Engineer: What surface does this 90-residue minibinder cover on its target, the DUF1499 domain-containing protein from Maricaulaceae?

Target sequence: MADGEIFPIDFSALTPPRQPRWFLALPEGFESSATPHIRTASVPGEPADLLARFRAIALDAPRTRLRCEAGLQIELEQKSAVFGFTDRITVEAITVQPGHCALAVYSRALLGYYDFGVNRKRVTAWLDACQAAGSAK

Starting binder: MTLPELRYDYSQAATYIRLRRRRGLRVTARTDRAFRRASRAHGRLLRVAYGREPDPEREARRAREHLRAMVALRRALRVDEEVTAAEAAQ

Predicted starting complex, target first:
Amino acid sequence: MADGEIFPIDFSALTPPRQPRWFLALPEGFESSATPHIRTASVPGEPADLLARFRAIALDAPRTRLRCEAGLQIELEQKSAVFGFTDRITVEAITVQPGHCALAVYSRALLGYYDFGVNRKRVTAWLDACQAAGSAK
Amino acid sequence: MTLPELRYDYSQAATYIRLRRRRGLRVTARTDRAFRRASRAHGRLLRVAYGREPDPEREARRAREHLRAMVALRRALRVDEEVTAAEAAQ
């Protein structure tokens, strides 16, 4: 297991690093051992469709690839432009009530101490784009 | 690249080099010189970026200079990595 991380992760029992090099978004009302930085809104529709929309947006970003996939959870890696340092992004589409779903997103660096807000910017930009794409139709 | 991304990349590179030294892995004088040049370029970028008055043209110049220094550092370090890998294969 590279770097000791496990896939799929359990968003309800997540243990992020002590170092401030991660960002966590969880659905409204989703209970977890970790305190999320933001909450995601539920949207109507199937979780698989929501996940596919987010996946397409994320994979359009530079130096981003799909690493793993299982059910309604995927894991992506984005490499830095010069050194190729890896950030890892795990995403799950979760049914929050019948006919409604929301995303859980965990983005983090594998190396270093402070990410200068890079993980926050990535997650918020991808969630905003995903919301905009869903609203366009 | 944005300023946070440049700071992040530099910080991770510094951490990586420190870890290589701690583990006794190859870090040549060429890599050390390149790292010092990148560190100076980074310092110049931060002084402009967090200066009293905004100076977007100077900030962009310093960012390009820093990026070039980081590319040079990556090249020097890649040579060190390749030698380490070749030695391990013997």
């Amino acid at each position: 297991m590279a770097d000791g991380e496990i896939f799929p992760i359990d968003f309800s029992a997540l243990t992020p690093p002590r170092q401030p090099r991660w960002f966590l978004a969880l659905p409204e009302g989703f209970e977890s051992s970790a305190t999320p930085h933001i909450r995601t809104a539920s949207v109507p529709g199937e979780p698989a469709d929501l996940l596919a929309r987010f996946r397409a947006i994320a994979l359009d970003a530079p130096r981003t690839r799909l690493r793993c996939e299982a059910g309604l959870q995927i894991e992506l890696e984005q490499k830095s432009a010069v050194f190729g340092f890896t950030d890892r992004i795990t995403v799950e589409a979760i049914t929050v009530q019948p006919g409604h779903c929301a995303l859980a997103v965990y983005s983090r660096a594998l190396l270093g101490y402070y990410d200068f807000g890079v993980n926050r910017k990535r997650v918020t930009a991808w969630l905003d784009a995903c919301q905009a794409a869903g609203s366009a139709k | 690249m944005t300023l946070p991304e440049l700071r992040y990349d530099y910080s991770q590179a510094a951490t990586y080099i420190r870890l290589r030294r701690r583990r006794g892995l190859r870090v040549t004088a060429r890599t050390d010189r390149a790292f010092r040049r990148a560190s100076r370029a980074h310092g110049r970028l931060l002084r402009v970026a967090y200066g009293r008055e905004p100076d977007p043209e100077r900030e962009a110049r310093r960012a390009r200079e820093h990026l070039r220094a980081m590319v040079a550092l990556r090249r020097a370090l890649r040579v060190d990595e390749e030698v380490t890998a070749a030695e391990a294969a013997q």

Analyst: It covers a largely hydrophobic patch of loops and strands beside a helix. The binder's first helix lies across target Phe85, Leu111 and Phe116 and reaches Asp87, while its third meets Val82 and Phe83. All structures and outcomes here are computed, with no affinity measured.

Engineer: The first trial is Tyr8→Lys, in the binder's first helix. The tyrosine hydrogen-bonds to target Asp87 and rests against Ala109, Asp115 and Val118. Would the binder bind better or worse?

Analyst: Better, by prediction, so Lys8 enters the parent sequence. It gives up Ala109, keeps Asp115 and Val118, and forms a salt bridge with Asp87. A positive charge probably suits this acidic spot better than a hydroxyl.

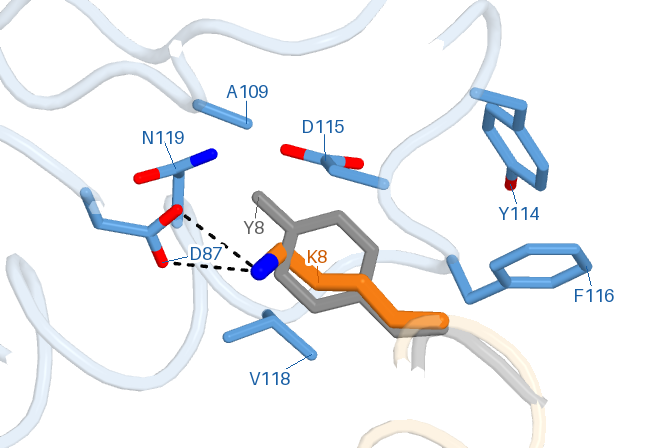
Tyr8→Lys near target Asp87, Asp115 and Val118, with the old side chain gray, the new one orange and target residues blue. In every panel, a dashed line is a polar contact in that particular model; a bond that most other predictions lack is treated as absent in the text.

Engineer: Ala13, in the same helix, sits against target Phe83 and Phe85. Which binds more tightly, the Ala13→Ile variant or the parent sequence?

Analyst: The parent sequence, by a large predicted margin. The variant has no reliable placement on the target. Plausibly the two rings leave too little room for a bulky, branched side chain.

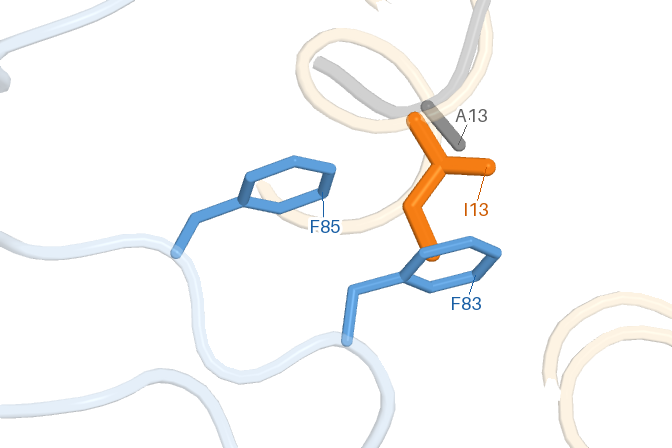
Ala13→Ile, overlaid on the earlier pose, beside target Phe83 and Phe85.

Engineer: Binder Arg7 leans on target Phe116. Is the Arg7→Gln variant a stronger binder or a weaker one?

Analyst: Neither; it is predicted to bind equivalently. Glutamine also reaches the ring, so the charge seems dispensable. Ties leave the parent sequence unchanged, so Arg7 stays.

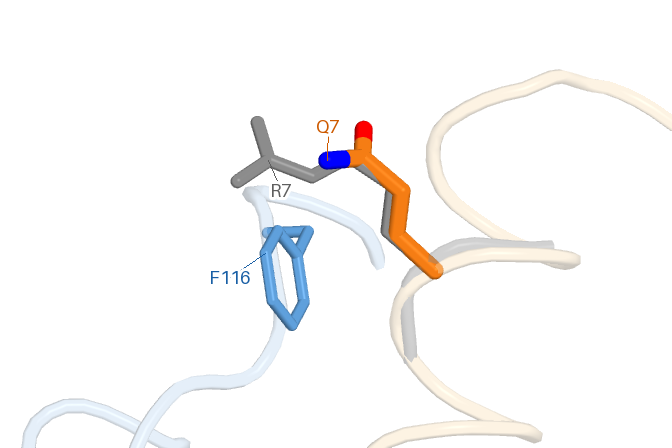
Arg7→Gln beside target Phe116.

Engineer: Glu5, early in the first helix, only grazes target Val118. Does Glu5→Ala make a better binder?

Analyst: No, the prediction is no different. Alanine grazes Val118 too, suggesting that the glutamate contributes little.

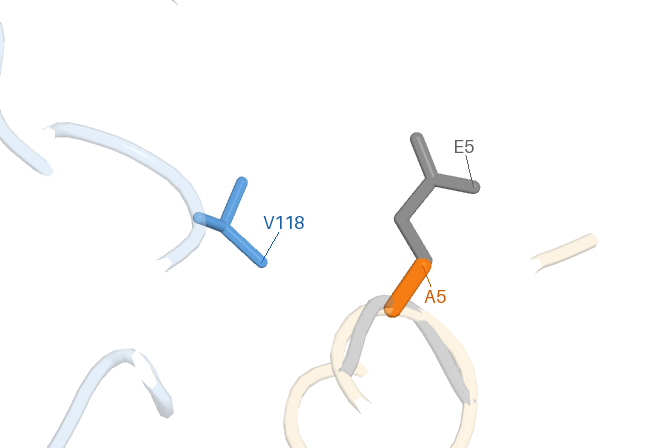
Glu5→Ala near target Val118.

Engineer: Ala38, in the binder's second helix, has no lasting contact with the target. Would binding be better or worse after Ala38→Val?

Analyst: Neither, it should be similar in the model. Valine also stays clear of the interface. Elsewhere, binder Thr15 gains target Gly112 and binder Asp9 loses its hydrogen bond to target Ser80, with no evident net effect.

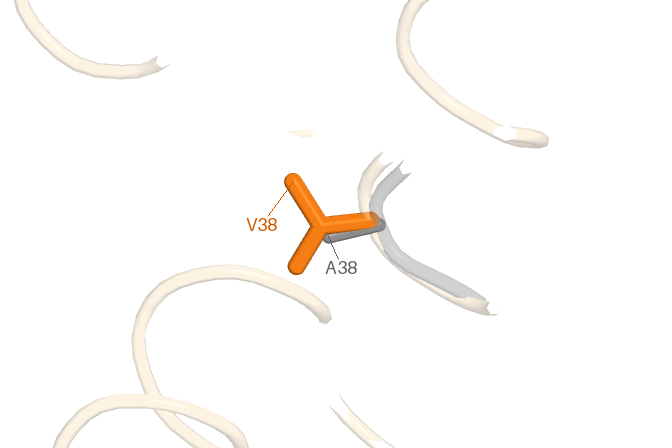
Ala38→Val, with no target residue close enough to draw.

Engineer: Pro4, near the start of the first helix, touches target Phe116. Which binds more tightly, Pro4→Glu or the parent sequence?

Analyst: Neither; they look equivalent in the prediction. Glutamate keeps Phe116 and adds a salt bridge with target Lys121, but water may compete for an ion pair at the rim. Binder Met1 also settles against target Ala81, a shift probably unspecific to this substitution.

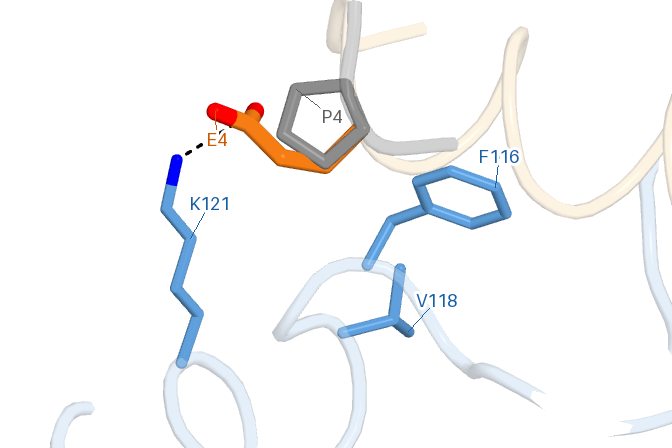
Pro4→Glu near target Phe116 and Lys121.

Engineer: Binder Thr15 lies against target Leu111. Is Thr15→Ile a stronger binder or a weaker one?

Analyst: Neither; its expected affinity is about the same. Isoleucine covers Leu111 and adds target Gly112, and the Met1 contact recurs. The extra hydrophobic surface apparently buys little on this loop.

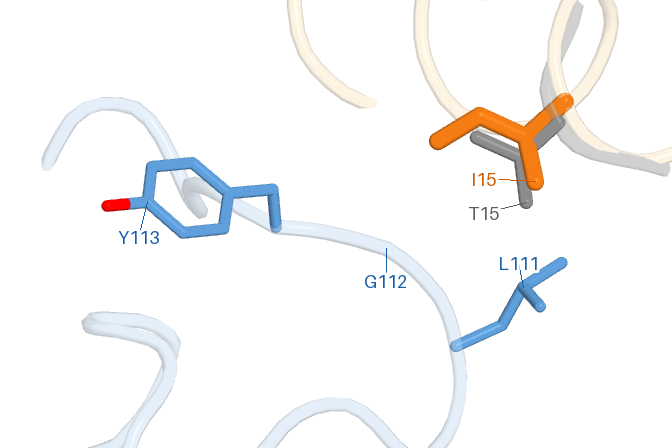
Thr15→Ile beside target Leu111 and Gly112.

Engineer: In the third helix, Val71 contacts target Val82. Does Val71→Ile improve the binder?

Analyst: No, predicted binding is much the same. Isoleucine, branched next to the backbone like valine, meets the same residue and seems a simple stand-in.

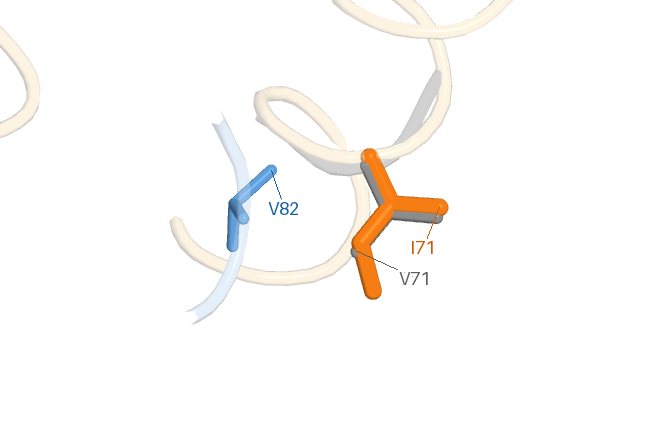
Val71→Ile beside target Val82.

Engineer: Binder Lys8 pairs with target Asp87 and lies along Asp115 and Val118. Would binding be better or worse after Lys8→Ile?

Analyst: Worse, the prediction says, so lysine stays. Isoleucine touches target Asp115, Phe116 and Val118 but loses the salt bridge. Tyrosine and lysine both offer Asp87 a polar partner, and added hydrophobic contact apparently cannot replace one.

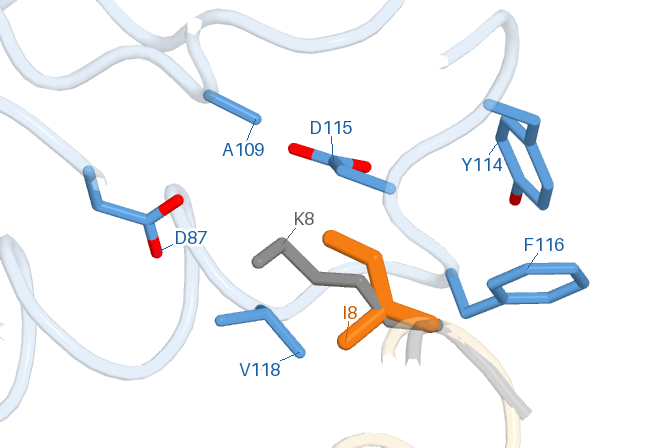
Lys8→Ile near target Asp87, Asp115, Phe116 and Val118.

Engineer: Leu67, in the third helix, brushes target Val82. Which holds the target more tightly, Leu67→Ile or the parent sequence?

Analyst: Neither; they are modelled as equivalent. Isoleucine is just as marginal. Binder Val71 and Arg74 lose their packing against Val82 while Met1 gains target Ala81, so this edge seems to tolerate rearrangement.

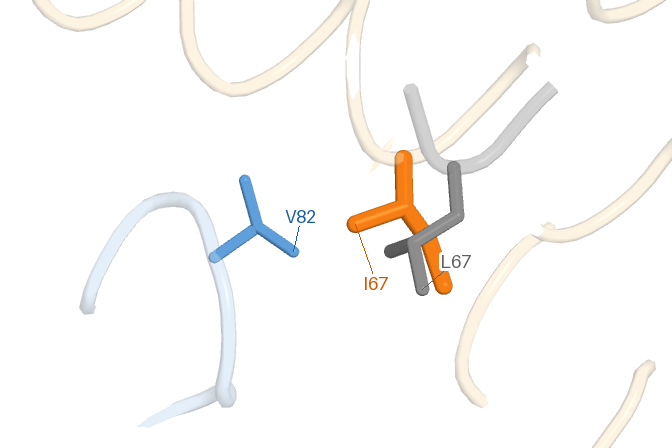
Leu67→Ile near target Val82.

Engineer: Further along that helix, Leu77 rests on target Phe83. Is Leu77→Met stronger or weaker?

Analyst: Neither; it is expected to bind equivalently. Methionine keeps the ring contact, and Met1 again meets target Ala81. Either flexible hydrophobic side chain appears to serve.

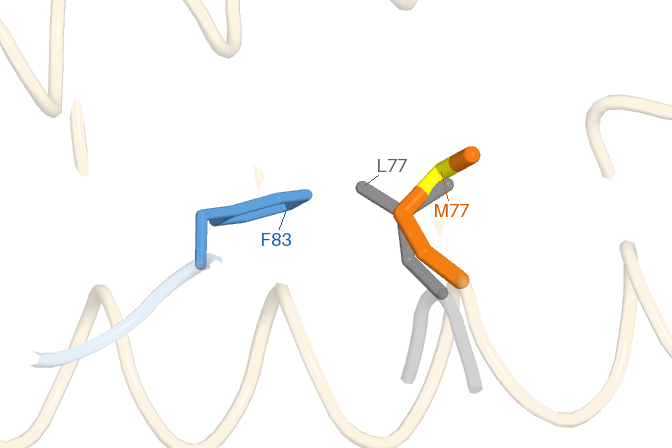
Leu77→Met beside target Phe83.

Engineer: Back in the first helix, Tyr16 sits against target Phe85. Does Tyr16→Val make a better binder?

Analyst: No, it is computed to be no different. Valine still reaches Phe85, so an aromatic ring seems unnecessary. Among other shifts, target Phe83 trades binder Leu77 for Asp9, and binder Arg74 hydrogen-bonds to the backbone of target Val82.

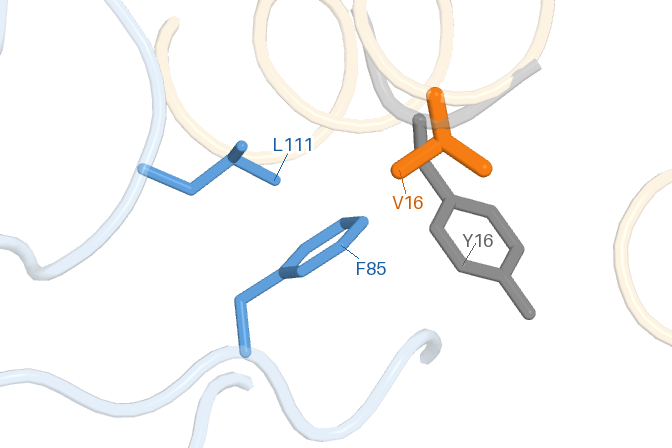
Tyr16→Val near target Phe85 and Leu111.

Engineer: Binder Gln12 touches target Phe85 and Leu111 and hydrogen-bonds to the Leu111 backbone. Would binding be better or worse after Gln12→Val?

Analyst: Worse, going by the prediction, so glutamine stays. Valine touches both residues, but its side chain cannot hydrogen-bond. That loss is the likely cost, and new contacts from binder Tyr16 to Leu111 and Met1 to target Ala81 do not make up for it.

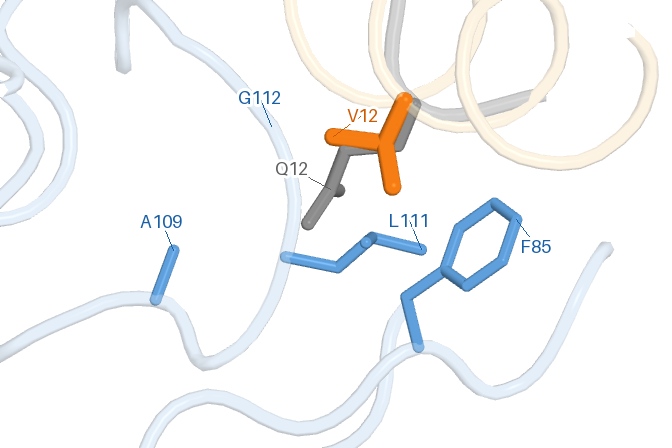
Gln12→Val among target Phe85, Ala109, Leu111 and Gly112.

Engineer: Met1, at the binder's loop-like tip, only skims target Ala81 in the parent sequence. Which binds more tightly, Met1→Asp or the parent?

Analyst: Neither; the predictions look alike. Aspartate forms a salt bridge with target Arg63, but a pairing made from a presumably mobile terminus may be worth little.

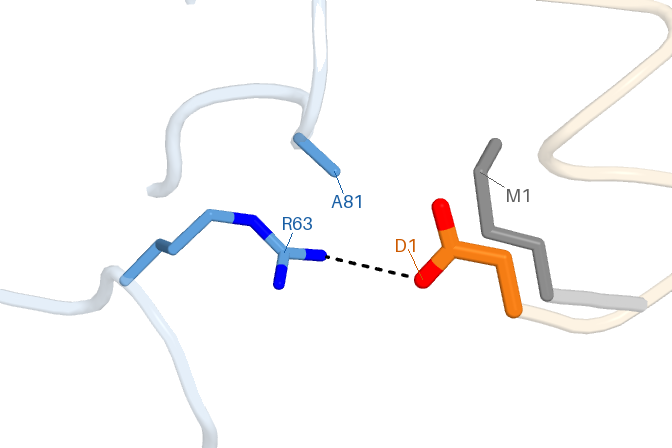
Met1→Asp near target Arg63 and Ala81.

Engineer: Take binder Arg7 again, against target Phe116. Is Arg7→Pro a stronger binder or a weaker one?

Analyst: A far weaker one, as modelled, and it is not kept. No dependable bound arrangement emerges. Since glutamine is tolerated, the trouble is probably the backbone: proline lacks an amide hydrogen and may distort the helix carrying Lys8 and Gln12.

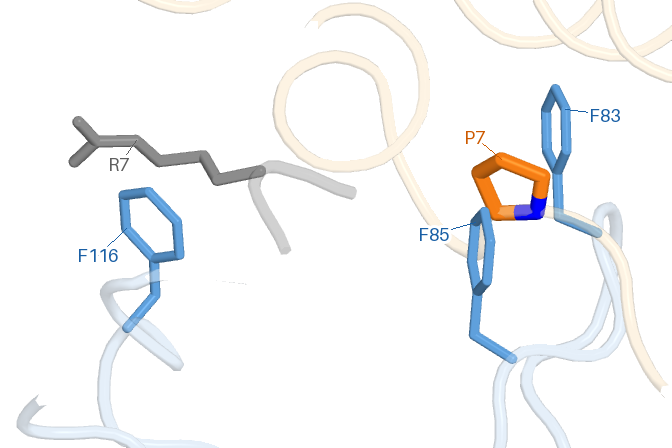
Arg7→Pro, overlaid on the earlier pose, with target Phe83, Phe85 and Phe116.

Engineer: Return to binder Val71, which contacts target Val82. Does Val71→Leu make a better binder?

Analyst: Yes, it is predicted to, and Leu71 joins the parent sequence. Yet leucine scarcely reaches Val82, so its own contacts do not explain the gain. Binder Asp9 now nestles against target Ser80 and hydrogen-bonds to the Ala81 backbone, and Met1 meets Ala81. Leucine favors helices more than valine or isoleucine does, and may let the binder seat differently.

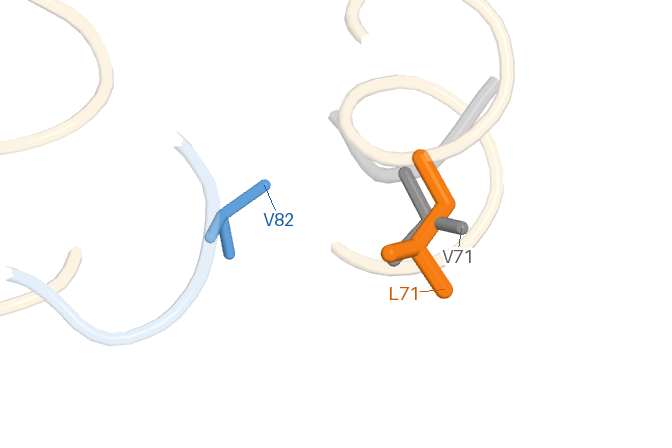
Val71→Leu near target Val82.

Engineer: Thr2, just ahead of the first helix, makes glancing contact with target Lys121. Would binding be better or worse after Thr2→Val?

Analyst: Neither, it is predicted to be similar, so threonine stays. Valine has no persistent target contact, while binder Thr15 picks up target Gly112. This position seems peripheral.

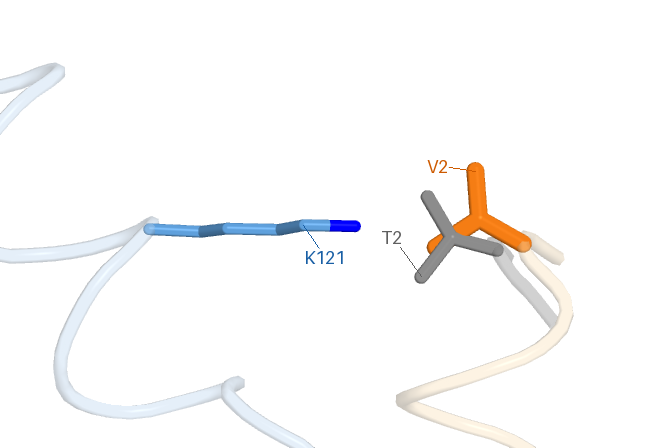
Thr2→Val near target Lys121.

Engineer: Which design comes out best overall?

Analyst: The one carrying Tyr8→Lys/Val71→Leu. It is predicted to bind far better than the starting design, with a confidently modelled interface.

Final binder: MTLPELRKDYSQAATYIRLRRRRGLRVTARTDRAFRRASRAHGRLLRVAYGREPDPEREARRAREHLRAMLALRRALRVDEEVTAAEAAQ

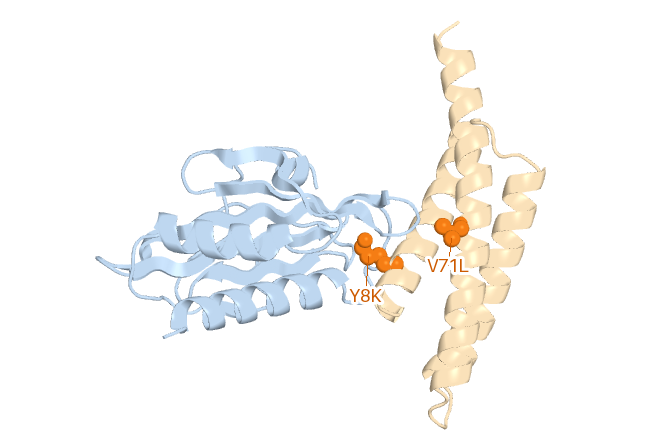
The final complex, with the target pale blue, the binder pale orange and the side chains that differ from the start as orange spheres.

Engineer: So what does this target want from a binder?

Analyst: The predictions favor a first helix with a positive side chain at position 8 for target Asp87, a hydrogen-bonding glutamine at 12 for the Leu111 backbone, and a small residue at 13 against Phe83 and Phe85. In the best model, binder Asp9 also hydrogen-bonds to target Ser80 and the backbone from Ala81 to Phe83, though no trial changes that position.

On the third helix they favor leucine at 71, with binder Met70, Leu73, Arg74 and Leu77 gathered around target Phe83. Binder positions 4, 15, 16 and 77 each accept the alternative tried, and added salt bridges at the rim bring no predicted gain. The predictions argue against hydrophobic replacements like isoleucine at 8 or valine at 12, and most strongly against bulk at 13 or proline at 7.